Mutations in a minibinder modelled against Protein C10

Target, the eukaryotic Protein C10: MEPKTLTVDEARSAIREVVAAFNEPANLEKMNKARAEAGDDLAKMMQIVVPVALQIQTEVIKKYGFEPDNKGVMAFTMAIKAHSPNDEEISRLEAELKKKFLPQKKN

Starting binder, 70 residues: SPEESDRIAREYVEYLRIVKLMLDGPDSDSPFLRRLTRYVARRVRRNKKGREYLREIGIDVDEVEAEEED

A model of the two together, with the target as the first chain:
Amino acid sequence: MEPKTLTVDEARSAIREVVAAFNEPANLEKMNKARAEAGDDLAKMMQIVVPVALQIQTEVIKKYGFEPDNKGVMAFTMAIKAHSPNDEEISRLEAELKKKFLPQKKN
Amino acid sequence: SPEESDRIAREYVEYLRIVKLMLDGPDSDSPFLRRLTRYVARRVRRNKKGREYLREIGIDVDEVEAEEED
């Protein structure tokens, strides 16, 4: 895991932008289609839903200096978790981001 | 091929690692995370590299499979 850190202002800005990206009409459509195809099938979740979610996230986090790949996503998640215990907005947005990678309720 | 099998195993474990990291904290005891862990363990149980990748994140395939049988 690469030890990249963000200031609280950078973290807040980045997580806001990531969550907003999932709500953009084109991305929301991609996620809805992927989830409909996968249903509750874990294999299809891994093969269809997760790649779409990661792609959306990586487009945003690269602007904050993270690699646009799985390593970058892990580093970003760590950087956010450094702040979420002490920032209500970051904590709330982190919870929203988690939902994008879970099968339930994201319909 | 063995190379493709190793690559697939790494992808499965990387996804699991990301989900585990995202759920770390209040949601770390998620039923979904348990199902996903069991699924990944089954998919890589005969792949030596996959077992290594799981061990690196604290998951032992033999322990996961023993829990399934209970």
């Amino acid at each position: 895991m690469e030890p990249k850190t963000l200031t609280v202002d950078e973290a807040r800005s980045a997580i806001r932008e990531v969550v907003a990206a999932f709500n953009e009409p084109a991305n929301l459509e991609k996620m809805n289609k992927a989830r409909a195809e996968a249903g509750d099938d874990l294999a299809k979740m891994m093969q269809i839903v997760v790649p779409v979610a990661l792609q959306i996230q990586t487009e945003v986090i690269k602007k904050y200096g993270f690699e646009p790949d799985n390593k970058g996503v892990m580093a970003f998640t760590m950087a956010i978790k450094a702040h979420s215990p002490n920032d209500e907005e970051i904590s709330r947005l982190e919870a929203e981001l988690k939902k994008k990678f879970l099968p339930q309720k994201k319909n | 091929s063995p190379e493709e099998s190793d690559r697939i195993a790494r992808e499965y474990v990387e996804y699991l690692r990301i989900v585990k990291l995202m759920l770390d904290g209040p949601d770390s005891d998620s039923p979904f995370l348990r199902r996903l862990t069991r699924y990944v363990a089954r998919r890589v149980r005969r792949n030596k590299k996959g077992r290594e990748y799981l061990r690196e994140i604290g998951i032992d395939v033999d322990e996961v499979e023993a829990e399934e049988e209970d």

The site was a largely helical, hydrophobic face of the target. The binder's first helix lay against target Met46, Val50, Leu54, Val73, Met74, Met78 and Phe101, with polar contacts at Asn70 and Lys81. The following loop reached target Lys98, and the second helix met Leu42, Ala43, Leu102 and Pro103. Below, residues numbered up to 40 are the binder's and higher ones the target's. Every structure and binding outcome here was computed, not measured.

Following I18R and L21F, the binder was predicted to bind more weakly than the starting design, which remained the running best. In the first helix, Ile18 had nestled among target Leu54, Asn70, Val73 and Met74. Arginine gave up Leu54 and Asn70 and reached Phe101, probably at the cost of bringing charge into greasy surroundings. Phe21 kept leucine's neighbours but lost its backbone hydrogen bond to Lys81.

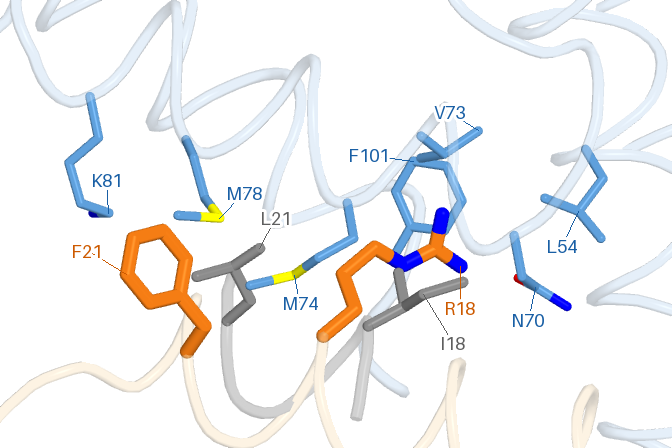
I18R and L21F near target Leu54, Val73, Met74 and Lys81, with old side chains gray, new ones orange and target residues blue. Each close-up shows one of several predicted models, with close polar atoms joined by dashes; the description keeps to bonds found in a majority of the models.

As I read the prediction, E14M, D24P and F32H were a large loss for binding. The binder could no longer be placed reliably. Glu14 had hydrogen-bonded to target Asn70, the backbone of loop residue Asp24 to Lys81, and Phe32 in the second helix had rested against Leu42, Leu102 and Pro103. A more polar ring or a stiffer loop could each have hurt.

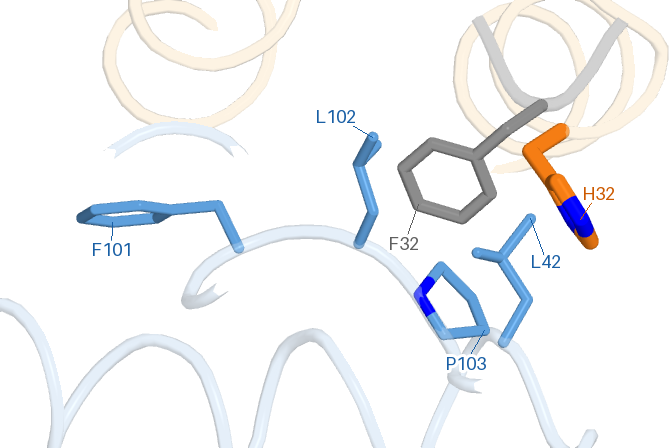
F32H beside target Leu42, Leu102 and Pro103.

I18V, L21R and L23Y made a looser binder than the running best in the model. The shorter Val18 no longer reached target Leu54 or Val73, suggesting an underfilled hollow. Arg21 lost the backbone bond to Lys81, and position 23, at the helix end, shifted from Leu102 to Lys98.

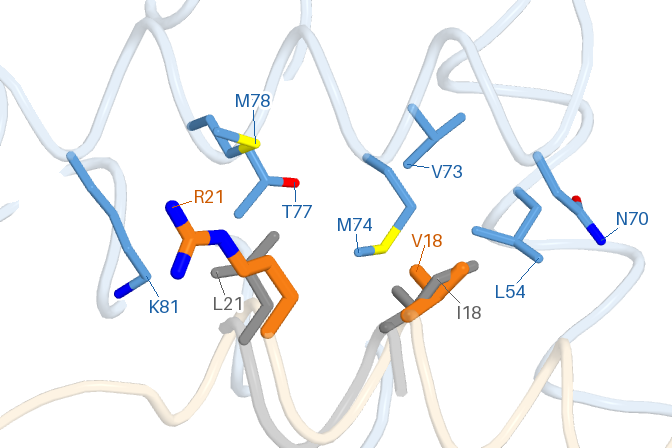
L21R and I18V with target Leu54, Val73, Met74 and Lys81.

The I18Y, L21T and L36K variant sharply reduced predicted affinity. No dependable arrangement emerged. Tyrosine may have crowded the space at 18, threonine offered less hydrophobic surface at 21, and lysine put a charge where Leu36 had grazed target Leu42 and Met46.

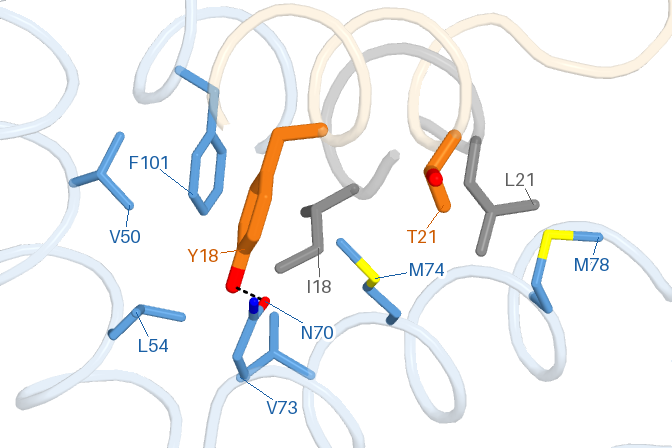
I18Y and L21T near target Leu54, Val73, Met74 and Met78.

Predicted binding after L21Q and D24Y deteriorated. Leu21 had sat against target Met74, Thr77 and Met78, which the polar glutamine only brushed. Tyr24 found no lasting partner, and neither position kept its backbone bond to Lys81.

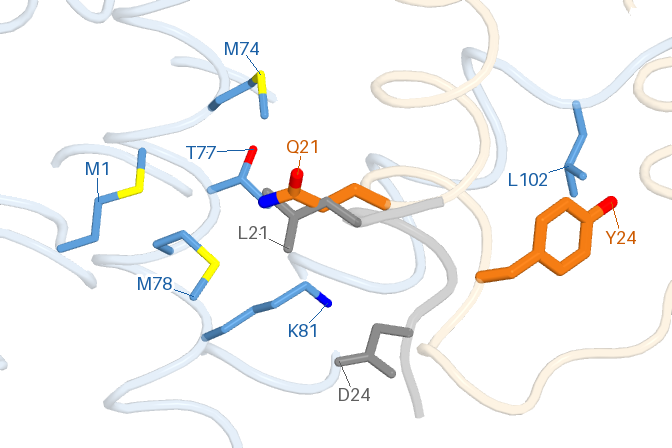
L21Q and D24Y near target Met74, Thr77, Met78 and Lys81.

What E11D and M22L produced was essentially unaltered binding in the model, and they were not kept. Position 11 stayed clear of the target. Leu22 preserved methionine's backbone bond to Lys81 and contact with Phe101 and added Thr77 and Leu97, without evident benefit to the pair.

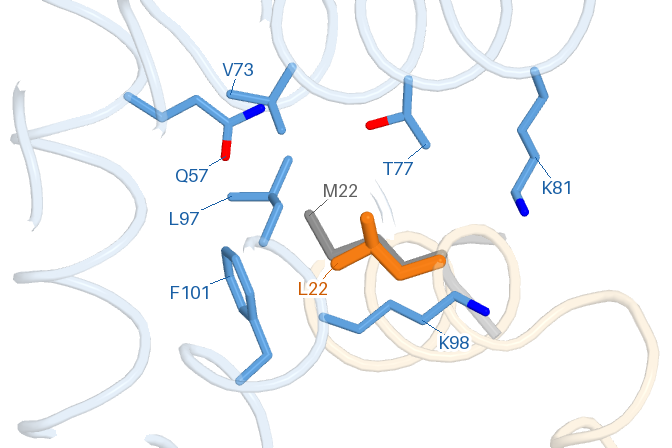
M22L among target Thr77, Lys81, Leu97 and Phe101.

Following L23Y and D24W, the binder was expected to bind more weakly. Tyr23 still touched target Leu102, while Trp24 traded the backbone bond to Lys81 for contact with Glu94. A bulky ring on that charged edge was perhaps a poor exchange.

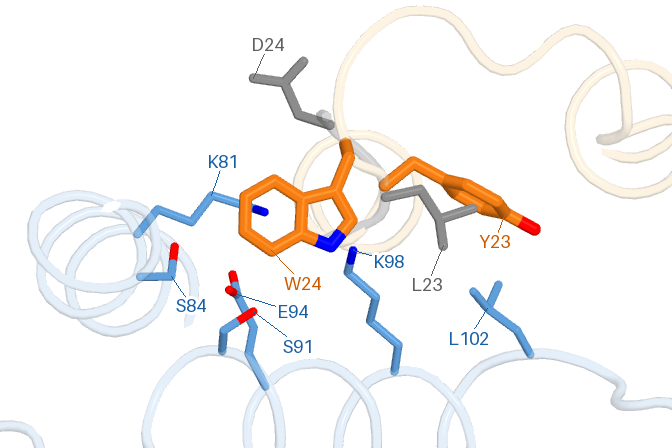
D24W and L23Y near target Lys81, Glu94 and Leu102.

I read L21Y, D24L and V40I as a predicted loss. Tyr21 let go of target Thr77 and Lys81, although Leu24 kept its own backbone bond and gained Met78. Ile40, like valine, only skimmed Met46. Binder Ile18 lost Val73 and Met74, so the larger ring at 21 may have pushed the helix off its seat.

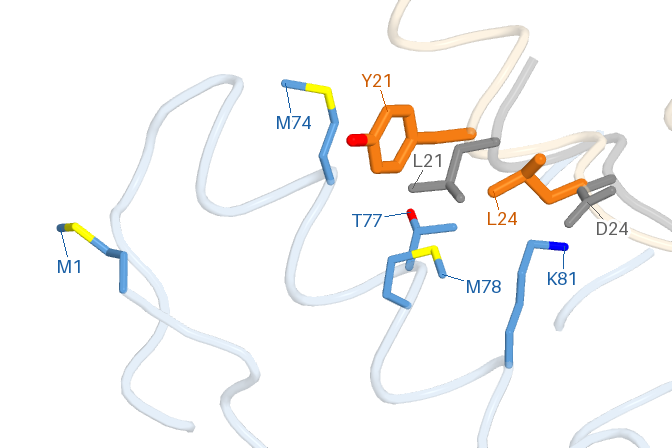
L21Y and D24L with target Met74, Thr77, Met78 and Lys81.

E14D and D27F left the modelled binder neither tighter nor looser, and were not kept. The shorter Asp14 retained the hydrogen bond to target Asn70 and settled against Met74. Phe27 gave up the loop's salt bridge to Lys98, and Asp24 lost its bond to Lys81. Either these losses mattered little or the closer fit at 14 offset them.

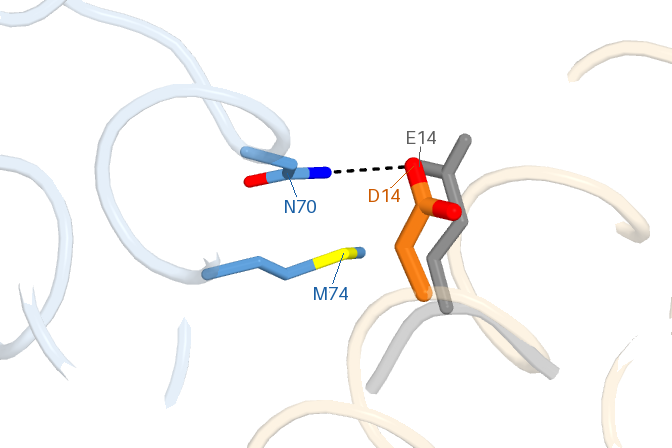
E14D beside target Asn70 and Met74.

The E14N, L21W and D24S variant lowered computed affinity. Asn14 failed to hold target Asn70, and Trp21 lost the backbone bond to Lys81. Ser24 bonded to Lys81 and Lys98, but the Asp27 salt bridge disappeared and Ile18 slipped from Val73, again suggesting that bulk at 21 disturbed its neighbours.

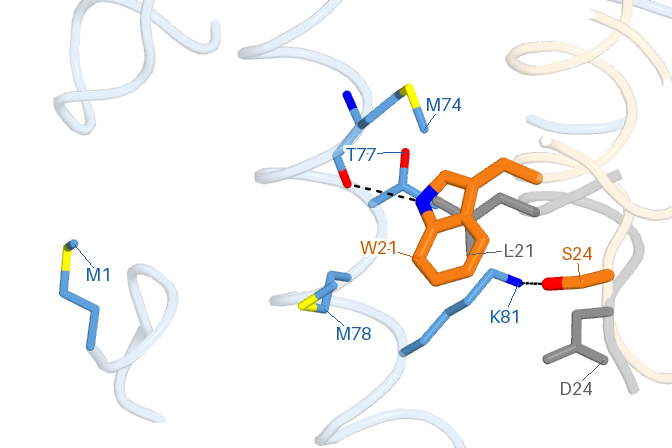
L21W and D24S near target Met74, Met78 and Lys81.

Modelled binding after D24Q, D27F and F32A declined. The complex had no trustworthy geometry. Since D27F had appeared in a neutral design, suspicion fell on the other mutations, particularly alanine's removal of the ring that bridged target Leu42, Leu102 and Pro103.

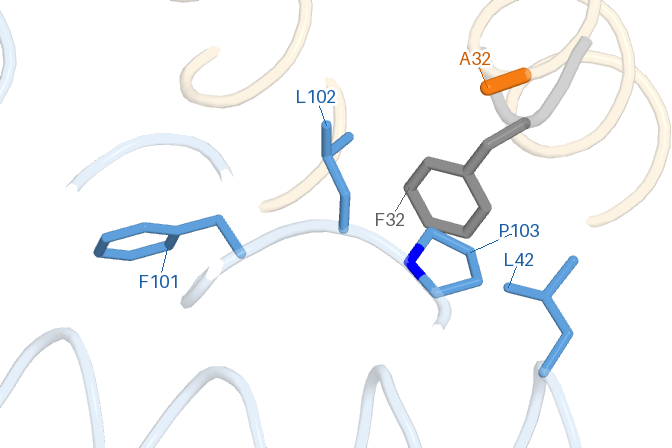
F32A facing target Leu42, Leu102 and Pro103.

What E14D and Y39L produced was tighter predicted binding, and this design became the running best. Asp14 again bonded to target Asn70 and touched Met74. In the second helix, Leu39 kept tyrosine's contacts with Leu42 and Ala43 and added Met46, which binder Val40 now met too. A compact aliphatic side chain may have let this helix sit closer, though neither mutation was tested alone.

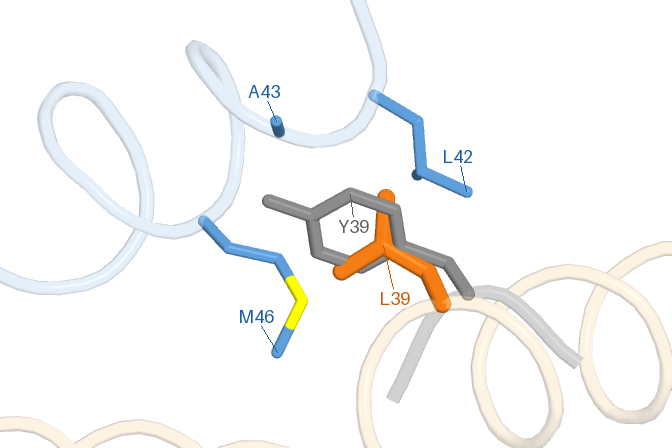
Y39L against target Leu42, Ala43 and Met46.

Following Y15K, D27W and R35K, the binder was predicted to bind more weakly than the new running best. Tyr15 in the first helix had covered target Met46, Val50, Pro51 and Leu54. Lysine bonded to the Met46 backbone but kept only Val50 as a hydrophobic partner. Trp27 swapped the Lys98 salt bridge for Leu102, position 35 stayed marginal, and the hydrogen bonds from Asp14 and Met22 vanished.

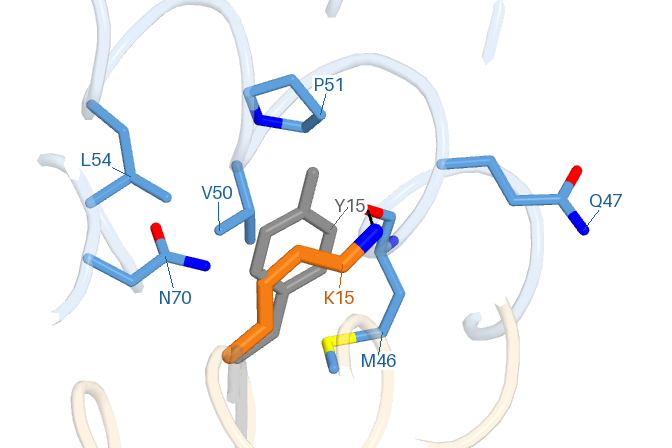
Y15K near target Met46, Val50, Pro51 and Leu54.

To my reading, L21F and L23F were a loss for computed binding. Phe23 added target Leu102 to its contact with Lys98, but Phe21 again lacked the backbone bond to Lys81. Asp14 drew away from Met74 and Val40 from Met46, as if the rings had shifted the binder.

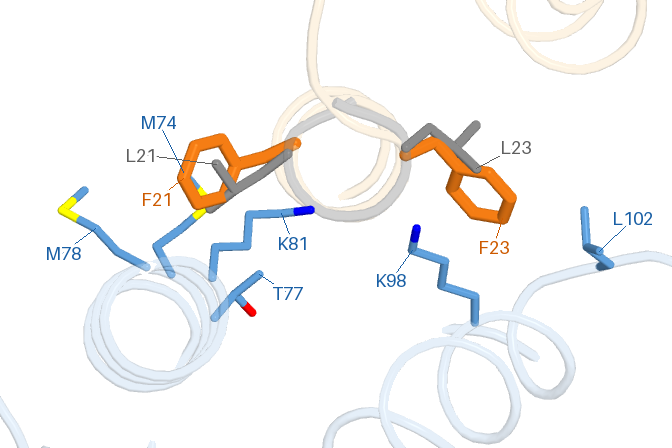
L21F and L23F with target Met74, Lys81, Lys98 and Leu102.

Y15K and the reversion L39Y made a looser binder in the prediction. Lys15 reached target Met46, Val50 and Leu54 but not Pro51, and Tyr39 lost Leu42. As in the earlier Lys15 design, Asp14 and Met22 lost their bonds to Asn70 and Lys81, hinting that the tyrosine at 15 helped position the whole helix.

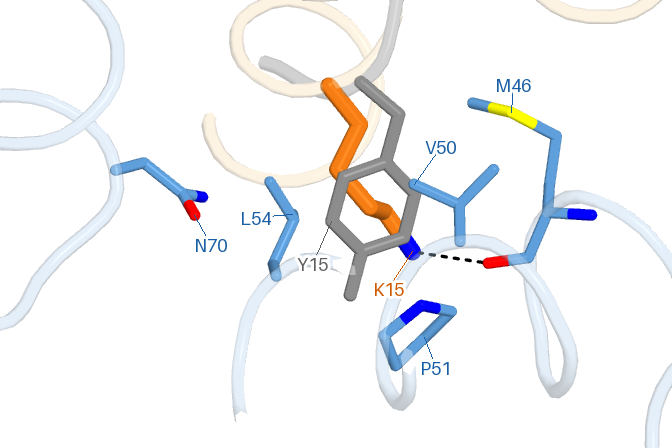
Y15K beside target Met46, Val50, Pro51 and Leu54.

The V19I and P26D variant enhanced predicted affinity and became the running best, retaining Asp14 and Leu39. Val19 had just grazed target Phe101, and isoleucine extended that light touch to Met46, Val50 and Leu102. In the loop, Pro26 had made no persistent contact, whereas aspartate formed a salt bridge with Lys98. Better filling and charge pairing could both have contributed, despite Val40 leaving Met46.

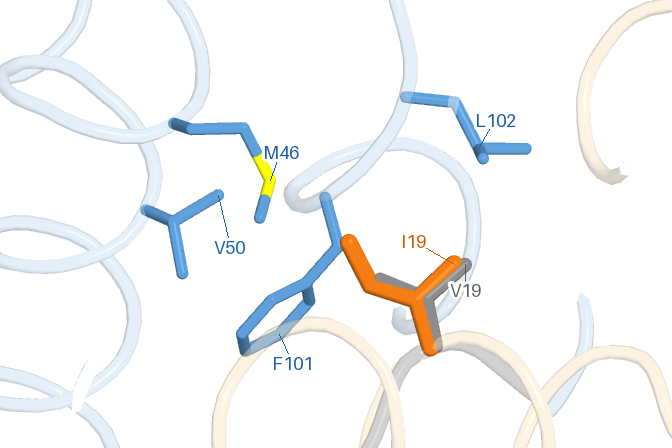
V19I near target Met46, Val50, Phe101 and Leu102.

Predicted binding after Y12E, M22L and D29N improved, and all three joined the running best. Glu12 lost tyrosine's hydrogen bond to target Gln47, so the contacts suggested no benefit there. Leu22 exchanged Lys98 for Thr77 and Leu97 while keeping Phe101 and the Lys81 bond. In the loop, uncharged Asn29 met Leu102, where aspartate had made no stable contact. Ile19 also closed on Phe101. Because M22L had earlier been part of a neutral pair, the gain may have depended on its companions or the changed background.

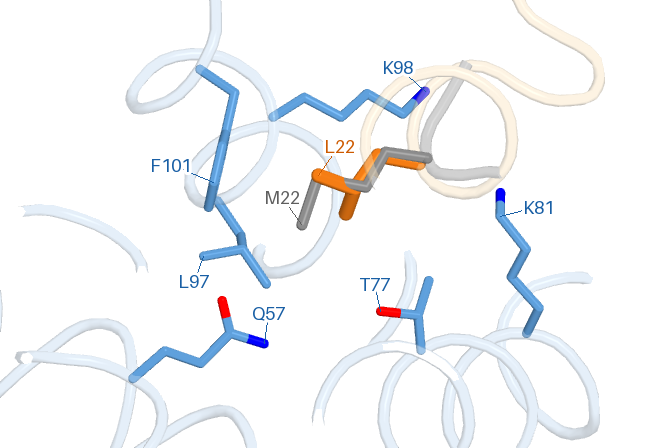
M22L among target Thr77, Lys81, Leu97 and Phe101.

What L22A and N29F produced was weaker modelled binding. Alanine lost target Leu97, Phe101 and the backbone bond to Lys81, probably leaving a cavity. Phe29 touched only Leu102, as asparagine had, and the Asp26 salt bridge was lost.

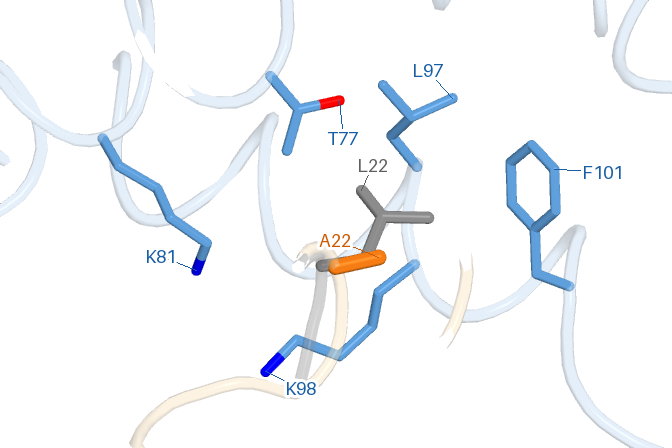
L22A facing target Thr77, Lys81, Leu97 and Phe101.

The overall best carried Y12E, E14D, V19I, M22L, P26D, D29N and Y39L. It was predicted to bind far better than the start, with a confidently modelled interface.

Its sequence: SPEESDRIAREEVDYLRIIKLLLDGDDSNSPFLRRLTRLVARRVRRNKKGREYLREIGIDVDEVEAEEED

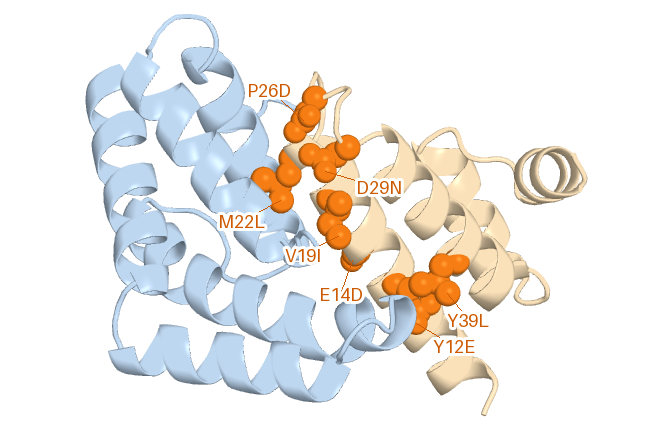
The final complex, with the target pale blue, the binder pale orange and side chains that differ from the start as orange spheres.

The predictions favored a closely fitted hydrophobic face on the binder's first helix, although mutations always came in groups and single-position preferences remain inferences. That face used Tyr15 over target Met46, Val50, Pro51 and Leu54, Ile18 against Leu54, Val73 and Met74, Leu21 against Met74, Thr77 and Met78, and Ile19 and Leu22 around Phe101. On the second helix, they favored Phe32 between Leu42 and Leu102, with aliphatic Leu36 and Leu39 near Leu42.

Polar contacts were favored at the rim: Asp14 for target Asn70, an acidic loop residue such as Asp26 for Lys98, and a backbone at 21 to 24 placed to bond with Lys81. The predictions argued against replacing Ile18 or Leu21 with larger, smaller or charged residues, and against lysine at 15, alanine at 22, aromatic rings at 23 or 24, and giving up the phenylalanine at 32.